Side-chain swaps in a minibinder against a Mesoterricola DUF968 protein

The starting design was an 81-residue minibinder that laid its first two helices against a largely helical face of a DUF968 domain-containing protein from Mesoterricola. Every structure and binding outcome here was computed, and none was measured.

Target sequence: MAGLPYPKRVTYRNPRILDAARECDTCQNPECGAYMPNQIVACHSNNLEDGKGAGHKAHDVPAFLCPMCHHRVDGRPEGGPLLPRAERDRIFYLSAYHTTLWLLQSGTMKRVA

Starting binder: MEELSPEMLQQLIAMARMAKRYPKDGNKMLIPILEQLKKYGISLEEVRKMFGSEDPEGFIKGLDQVIEYLEKRLKKIKKKK

Folding the sequences together gives this model.
């Protein structure tokens, strides 16, 4: 819509969701679950379905991951042997769903007077 | 009284749109999320039935209903004042 063929990059920016990662002590990769307080980060999809170009995140859902899983889904050497793209995507999307569930269960985003 | 913040509503909408782009196994992951939403006063029983279908088009239709419901809810909150 903004003249680009992929979803708008700036239509979704939710700093409260990203800040909520600081409240998360466990890696939300269901196959990891590492307890790593203060080390969980909000990770974004590298999937080009967000549009052609890195970081087109209009409907991106962050995954709250430990550093190892973060590197693994990004395909970085620090995350171990490079996984096929389909497997890195699988891990990311399962983690993103689990992160959304965690946000609901924890009540971190609920601010009621 | 438990209420979802506008930010969490926006997150849920984004997740539903993501599930439309990557629907494989999405119904399994979304059912617990729908269950949690009941605690916030959001009951989407028709959608739950659609997620239990083995029909991929039923899953997509259910996601569209989730998005529509959440967008209406978000608009009501923004109109409060």
């Amino acid at each position: 819509m903004a003249g680009l063929p992929y979803p708008k990059r700036v239509t979704y920016r939710n700093p409260r969701i990203l800040d909520a990662a600081r409240e998360c002590d466990t890696c939300q990769n269901p196959e990891c679950g590492a307890y790593m307080p203060n080390q969980i980060v909000a990770c974004h999809s590298n999937n080009l379905e967000d549009g052609k170009g890195a970081g087109h995140k209009a409907h991106d859902v962050p995954a709250f991951l430990c550093p190892m899983c973060h590197h693994r889904v990004d395909g970085r050497p620090e995350g171990g042997p490079l996984l096929p793209r389909a497997e890195r995507d699988r891990i990311f999307y399962l983690s993103a769903y689990h992160t959304t569930l965690w946000l609901l269960q924890s009540g971190t985003m609920k601010r009621v007077a | 009284m438990e209420e979802l913040s506008p930010e969490m509503l926006q997150q849920l909408i984004a997740m539903a749109r993501m599930a439309k782009r990557y629907p494989k196994d999405g119904n399994k992951m979304l059912i617990p999320i729908l269950e949690q939403l009941k605690k916030y006063g959001i009951s989407l029983e028709e959608v739950r039935k659609m997620f239990g279908s083995e029909d991929p088009e039923g899953f997509i239709k259910g996601l569209d209903q989730v998005i529509e419901y959440l967008e209406k809810r978000l608009k009501k909150i923004k109109k409060k004042k």

The binder's first helix ran from the target's Met109 past Val61 and Thr100 to Tyr93 and Tyr97, while its second followed the target's Leu94, Tyr97, Leu101 and Leu104. Each mutant was compared with the parent sequence, meaning the best design up to that point. Swaps are always in the binder.

The first mutant was Met18Lys, at a first-helix methionine nestled among the target's Val61, Tyr93, Ala96 and Tyr97. Predicted binding was far weaker, and the swap was dropped. No reliable bound arrangement emerged, probably because burying a charge among these nonpolar groups costs too much lost hydration.

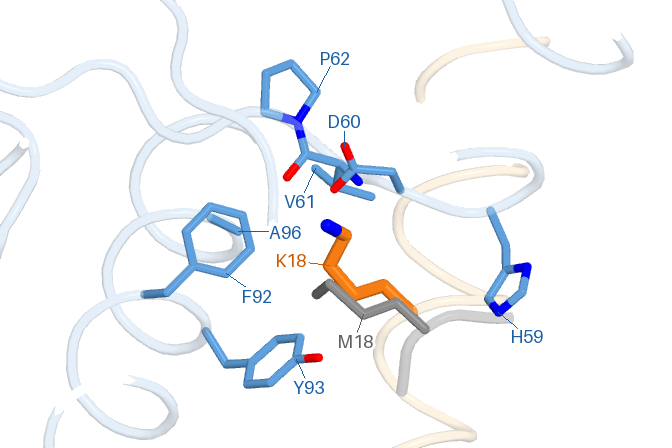
Met18Lys overlaid on the parent's pose near target Val61, Tyr93 and Ala96, with the old side chain gray, the new one orange and target residues blue. Dashes in these pictures mark polar contacts in a single prediction; the text follows the consensus of the predictions, so the two can differ.

Met15Thr shortened a first-helix residue that lay against the target's Tyr97 and Thr100. This was expected to help, and it became the parent sequence. Threonine kept both contacts and added a hydrogen bond to Thr100, while binder Tyr22 gained a backbone hydrogen bond with target Tyr97. A compact side chain offering both a methyl and a hydroxyl seemed to suit the spot.

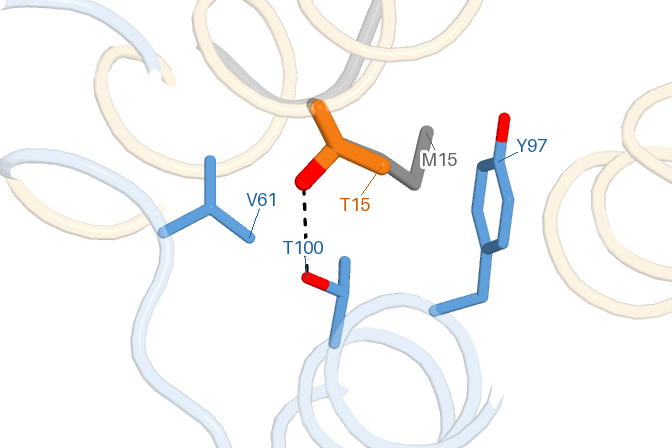
Met15Thr with target Val61, Tyr97 and Thr100.

Met18Phe/Met29Glu/Pro32Lys revisited the methionine beside target Val61 and Tyr93 and changed two second-helix residues: Met29, on the target's Leu94, Tyr97 and His98, and Pro32, on its Leu101. Predicted binding was essentially unchanged, so the parent stayed. Phe18 touched the target's Val61, Phe92 and Tyr93, Glu29 lost Leu94, and Lys32 kept Leu101. Position 18 apparently had room for a ring, although gains and losses may have canceled.

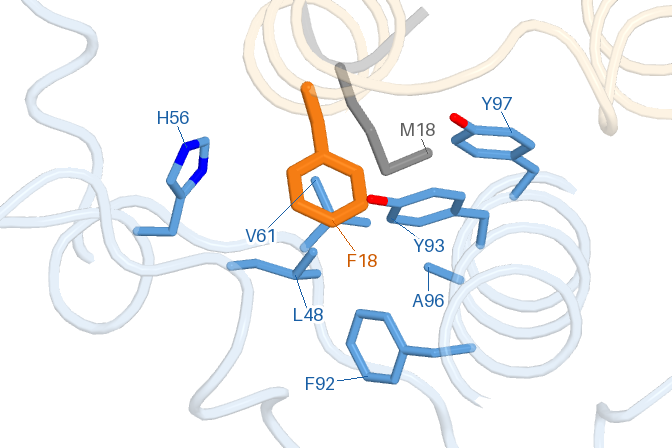
Met18Phe among target Val61, Phe92, Tyr93, Ala96 and Tyr97.

In Glu3Lys/Arg17Glu/Leu30Ser, the original Glu3 only grazed target Arg111, Arg17 had no lasting partner, and Leu30 rested on target Tyr97. The set was computed to be about neutral and was not kept. Lys3 made a backbone hydrogen bond with target Lys110, while Glu17 and Ser30 stayed clear of the target. Leu30's contact may have been dispensable, or its loss offset elsewhere.

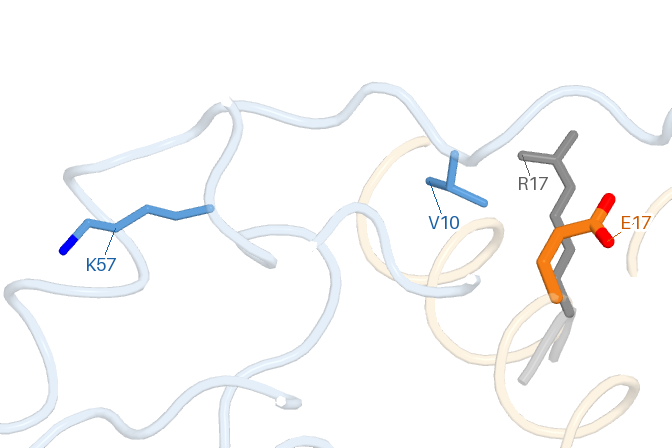
Arg17Glu with target Val10 and Lys57.

Met8Ala trimmed a first-helix side chain that reached the target's Leu103, Leu104 and Met109. It made little difference to predicted binding, and the methionine stayed. Alanine retained only Met109, which binder Leu4 now touched as well, while binder Ser5 formed a backbone-to-backbone hydrogen bond with it. Those neighbors may have made up for the missing bulk.

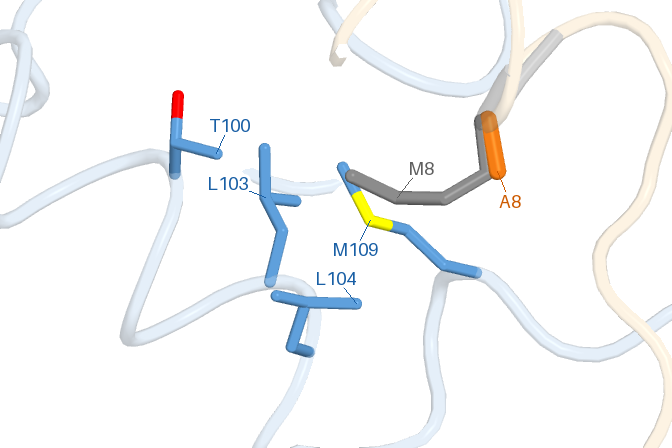
Met8Ala beside target Leu103, Leu104 and Met109.

Gln10Lys/Thr15Ser/Ala19Glu altered three first-helix residues. Gln10 had no regular partner, Thr15 touched the target's Tyr97 and hydrogen-bonded to its Thr100, and Ala19 sat against Tyr97. The combination was expected to hurt badly and was discarded. The binder could not be placed with confidence. Losing threonine's methyl or putting an acid beside the aromatic ring could each have mattered, but no swap was isolated.

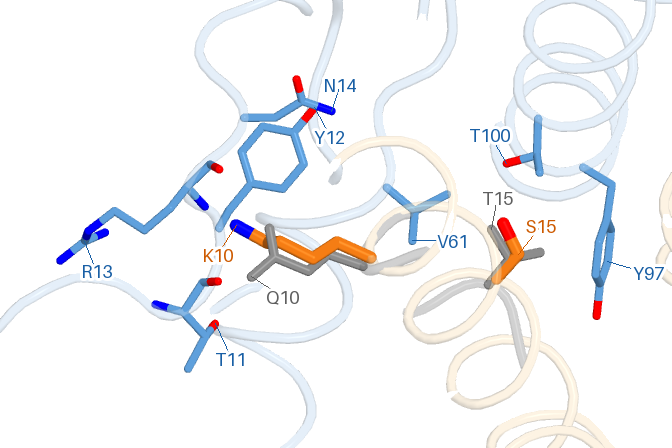
Gln10Lys and Thr15Ser overlaid on the parent's pose near target Tyr12, Tyr97 and Thr100.

Next came Ala14Phe/Ala19Glu/Asp25Asn. Ala14 brushed target Val61, Ala19 met target Tyr97, and Asp25, in the loop between the helices, skimmed target Leu94. Together they were computed to be strongly unfavorable, leaving the parent in place. Phe14 reached the target's Tyr12 and His59, Glu19 hydrogen-bonded to its Tyr97, and Asn25 had no stable partner, but the binder moved. Enlarging two alanines that faced the target may have pushed it out of position.

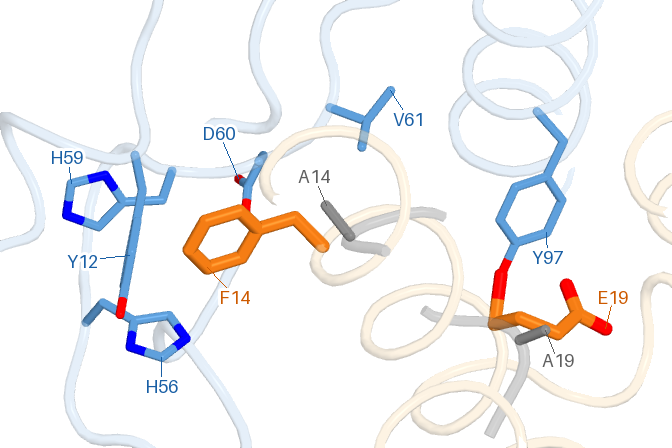
Ala14Phe and Ala19Glu with target Tyr12, His59, Val61 and Tyr97.

Glu2Ile/Leu4Met/Arg17Met replaced a glutamate salt-bridged to target Lys110, a leucine in marginal contact with target Leu104, and the unpartnered first-helix arginine. Predicted binding was stronger, and all three were carried forward. Ile2 lay against Lys110 without the salt bridge, and neither new methionine engaged the target consistently. Binder Met8 traded the target's Leu103 and Leu104 for Lys110, and binder Gln11 gained a hydrogen bond to the backbone of target Asp60. The benefit may have come from the first helix resettling, though no single swap can be credited.

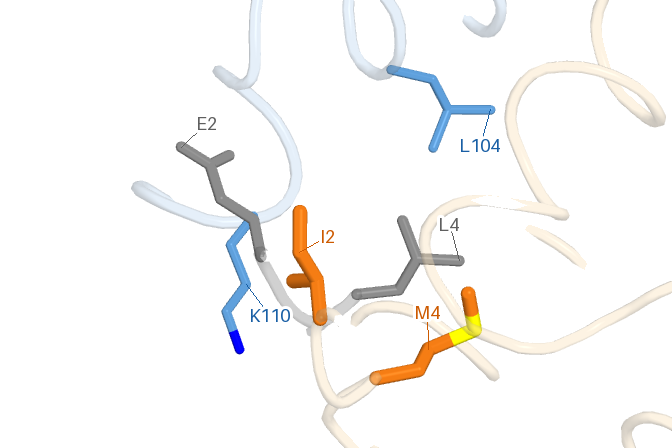
Glu2Ile and Leu4Met near target Leu104 and Lys110.

Glu3Asp/Met29Leu/Pro32Arg followed. By now Glu3 had a backbone hydrogen bond with target Lys110, Met29 touched target Tyr97 and His98, and Pro32 still met target Leu101. The trio was computed to be favorable and became the new parent sequence. Asp3 and Arg32 preserved the old contacts, and Leu29 added target Leu94. Leucine may have fitted that patch better, and removing a proline may have steadied the second helix, but their shares could not be separated.

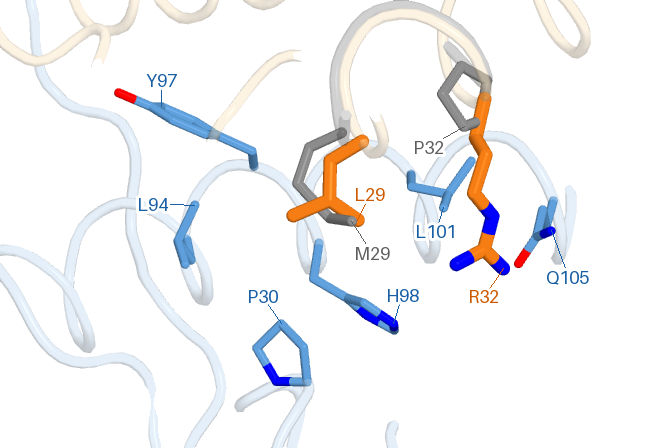
Met29Leu and Pro32Arg with target Leu94, Tyr97, His98 and Leu101.

Met8Lys changed the methionine that now lay against the target's Met109 and Lys110. It was expected to hurt severely and was rejected. No dependable complex was modelled. Since alanine had been tolerated in an earlier parent, the likely trouble was a positive charge on a greasy patch next to the target's own lysine.

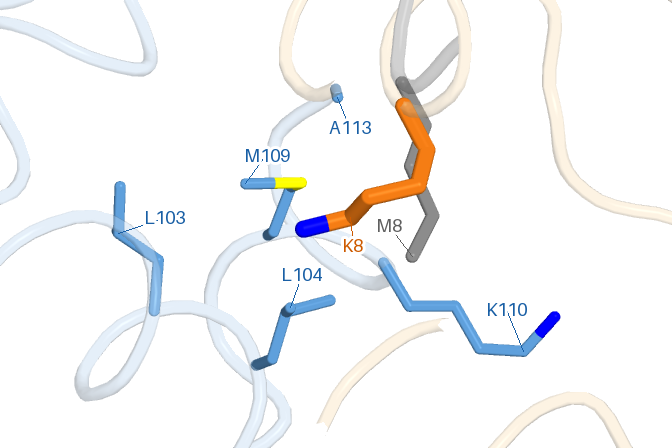
Met8Lys overlaid on the parent's pose near target Leu104, Met109 and Lys110.

Leu12Tyr put a ring where a first-helix leucine touched target Met109. Predicted binding came out much weaker, so leucine remained. The tyrosine met target Leu104 instead, and the binder lost its Asp3 and Met8 contacts with target Lys110 and Gln11's bond to target Asp60. New contacts with target Arg9 did not make up for that, suggesting the ring was too bulky for this end of the helix to sit as before.

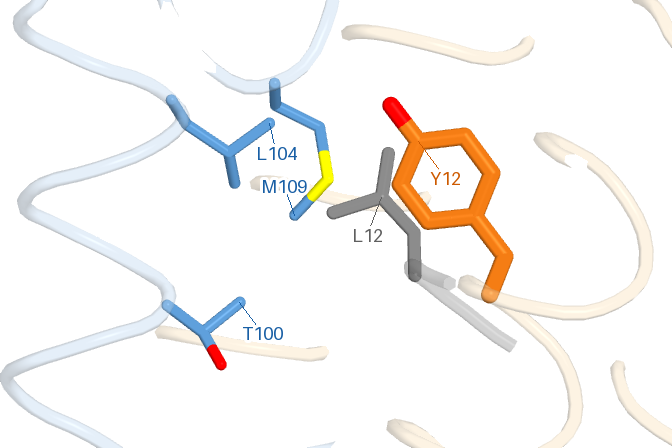
Leu12Tyr with target Thr100, Leu104 and Met109.

Gly26Leu added a side chain early in the second helix, where glycine came just within reach of the target's Leu94 and Tyr97. The swap was computed to be highly unfavorable and was left out. Leucine did contact Tyr97, but the binder slid and lost contacts with the target's Lys110 and Ala113. Glycine had probably allowed a close approach that leucine obstructed.

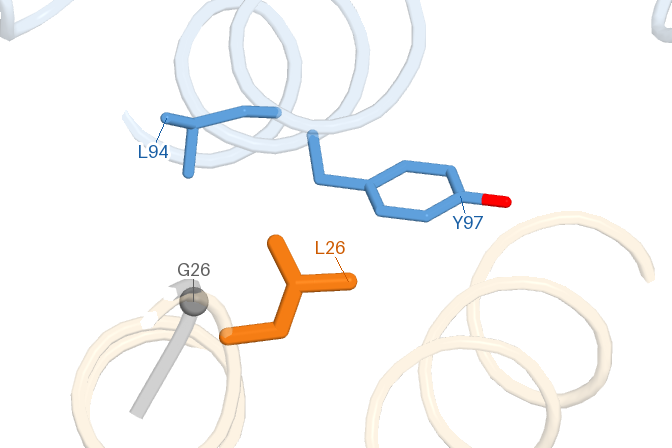
Gly26Leu beside target Leu94 and Tyr97.

In Ser5Tyr/Asp25Asn/Leu29Phe, Ser5 had lightly touched target Ala113, Asp25 had formed a salt bridge with target Arg90 while contacting Leu94, and Leu29 had covered the target's Leu94, Tyr97 and His98. Predicted binding was far weaker, and none of the swaps was kept. The binder took a different pose, with Tyr5 unengaged, Asn25 hydrogen-bonded to the target's Asp50 and Tyr93, and Phe29 touching only Tyr97. The lost charge pair and the added bulk were both plausible causes.

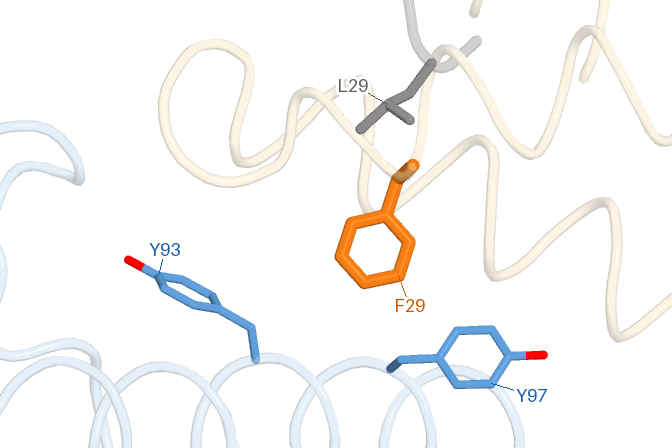
Leu29Phe near target Tyr93 and Tyr97, with the earlier binder overlaid on the new pose.

Ala19Asp was a lone swap at the alanine facing target Tyr97. This was expected to hurt a great deal, and the parent was retained. The binder found no convincing position on the target. Along with the two mutants containing Glu19, this suggested that the site tolerated an acid poorly, whether for its charge or its size.

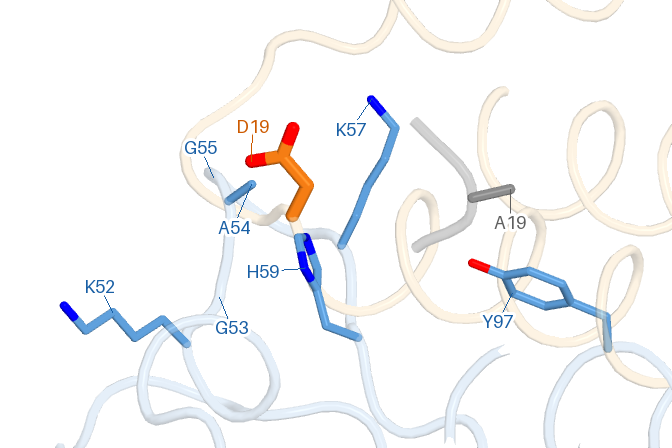
Ala19Asp overlaid on the parent's pose near target Lys57, His59 and Tyr97.

Arg21Gln neutralized an arginine at the end of the first helix, which in this parent formed salt bridges with the target's Glu49 and Asp50 and a hydrogen bond to the Glu49 backbone. It was computed to be very unfavorable, so arginine stayed. The modelled complex became unreliable, most likely because the shorter, uncharged glutamine could not replace the pairing with those acids.

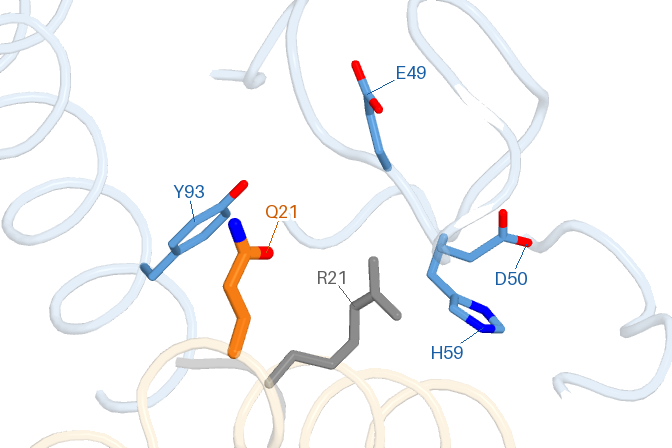
Arg21Gln with target Glu49, Asp50, His59 and Tyr93.

Tyr40Phe removed the hydroxyl from a second-helix tyrosine resting on target Lys110. Predicted binding hardly moved, and the swap was not adopted. Phenylalanine made only glancing contact with the target's Leu104 and Lys110, so the hydroxyl seemed to contribute little.

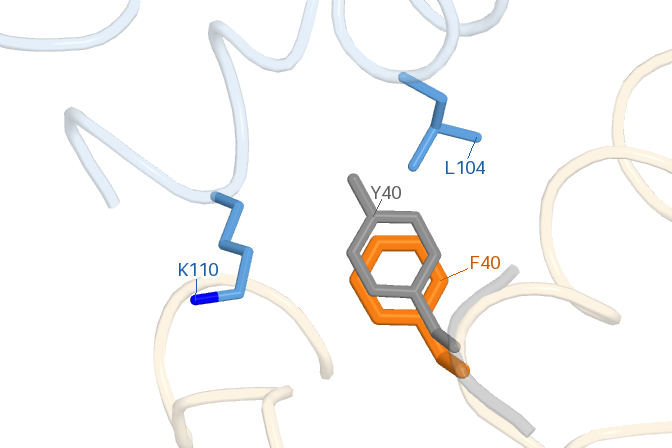
Tyr40Phe beside target Leu104 and Lys110.

The best design overall carried Glu2Ile/Glu3Asp/Leu4Met/Met15Thr/Arg17Met/Met29Leu/Pro32Arg. Its predicted binding was far stronger than that of the starting design, and its interface was modelled with confidence.

Final binder: MIDMSPEMLQQLIATAMMAKRYPKDGNKLLIRILEQLKKYGISLEEVRKMFGSEDPEGFIKGLDQVIEYLEKRLKKIKKKK

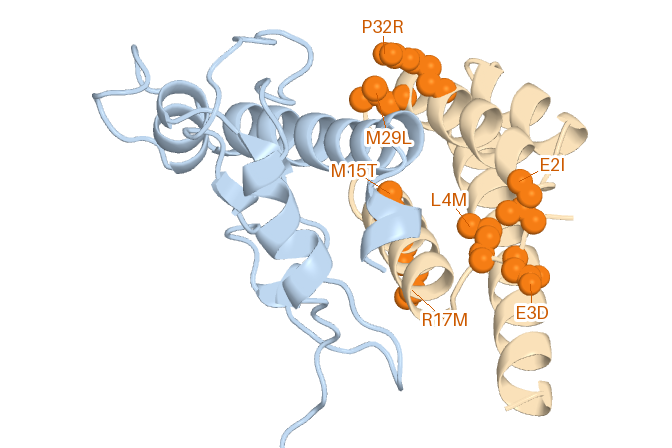
The whole final complex, with the target pale blue, the binder pale orange and side chains that differ from the start as orange spheres.

For this target, the predictions favored a mostly nonpolar core with well-placed polar partners. Binder position 18 suited a large hydrophobic side chain among the target's Val61, Phe92, Tyr93 and Tyr97, and threonine at 15 supplied a hydrogen bond to target Thr100. Binder Arg21 paired with the target's Glu49 and Asp50, and Asp25 with its Arg90, although only the arginine was tested alone. Along the second helix, the binder's Leu29, Ile33 and Leu37 covered the target's strip from Leu94 to Leu104, the last two never having been varied.

The predictions also favored small residues at binder positions 19 and 26, beside target Tyr97, and leucine over tyrosine at 12. They argued against lysine at 8 or 18, an acid at 19, and removing the positive charge at 21. Extra contacts from a larger side chain brought no predicted benefit when they came with a displaced binder.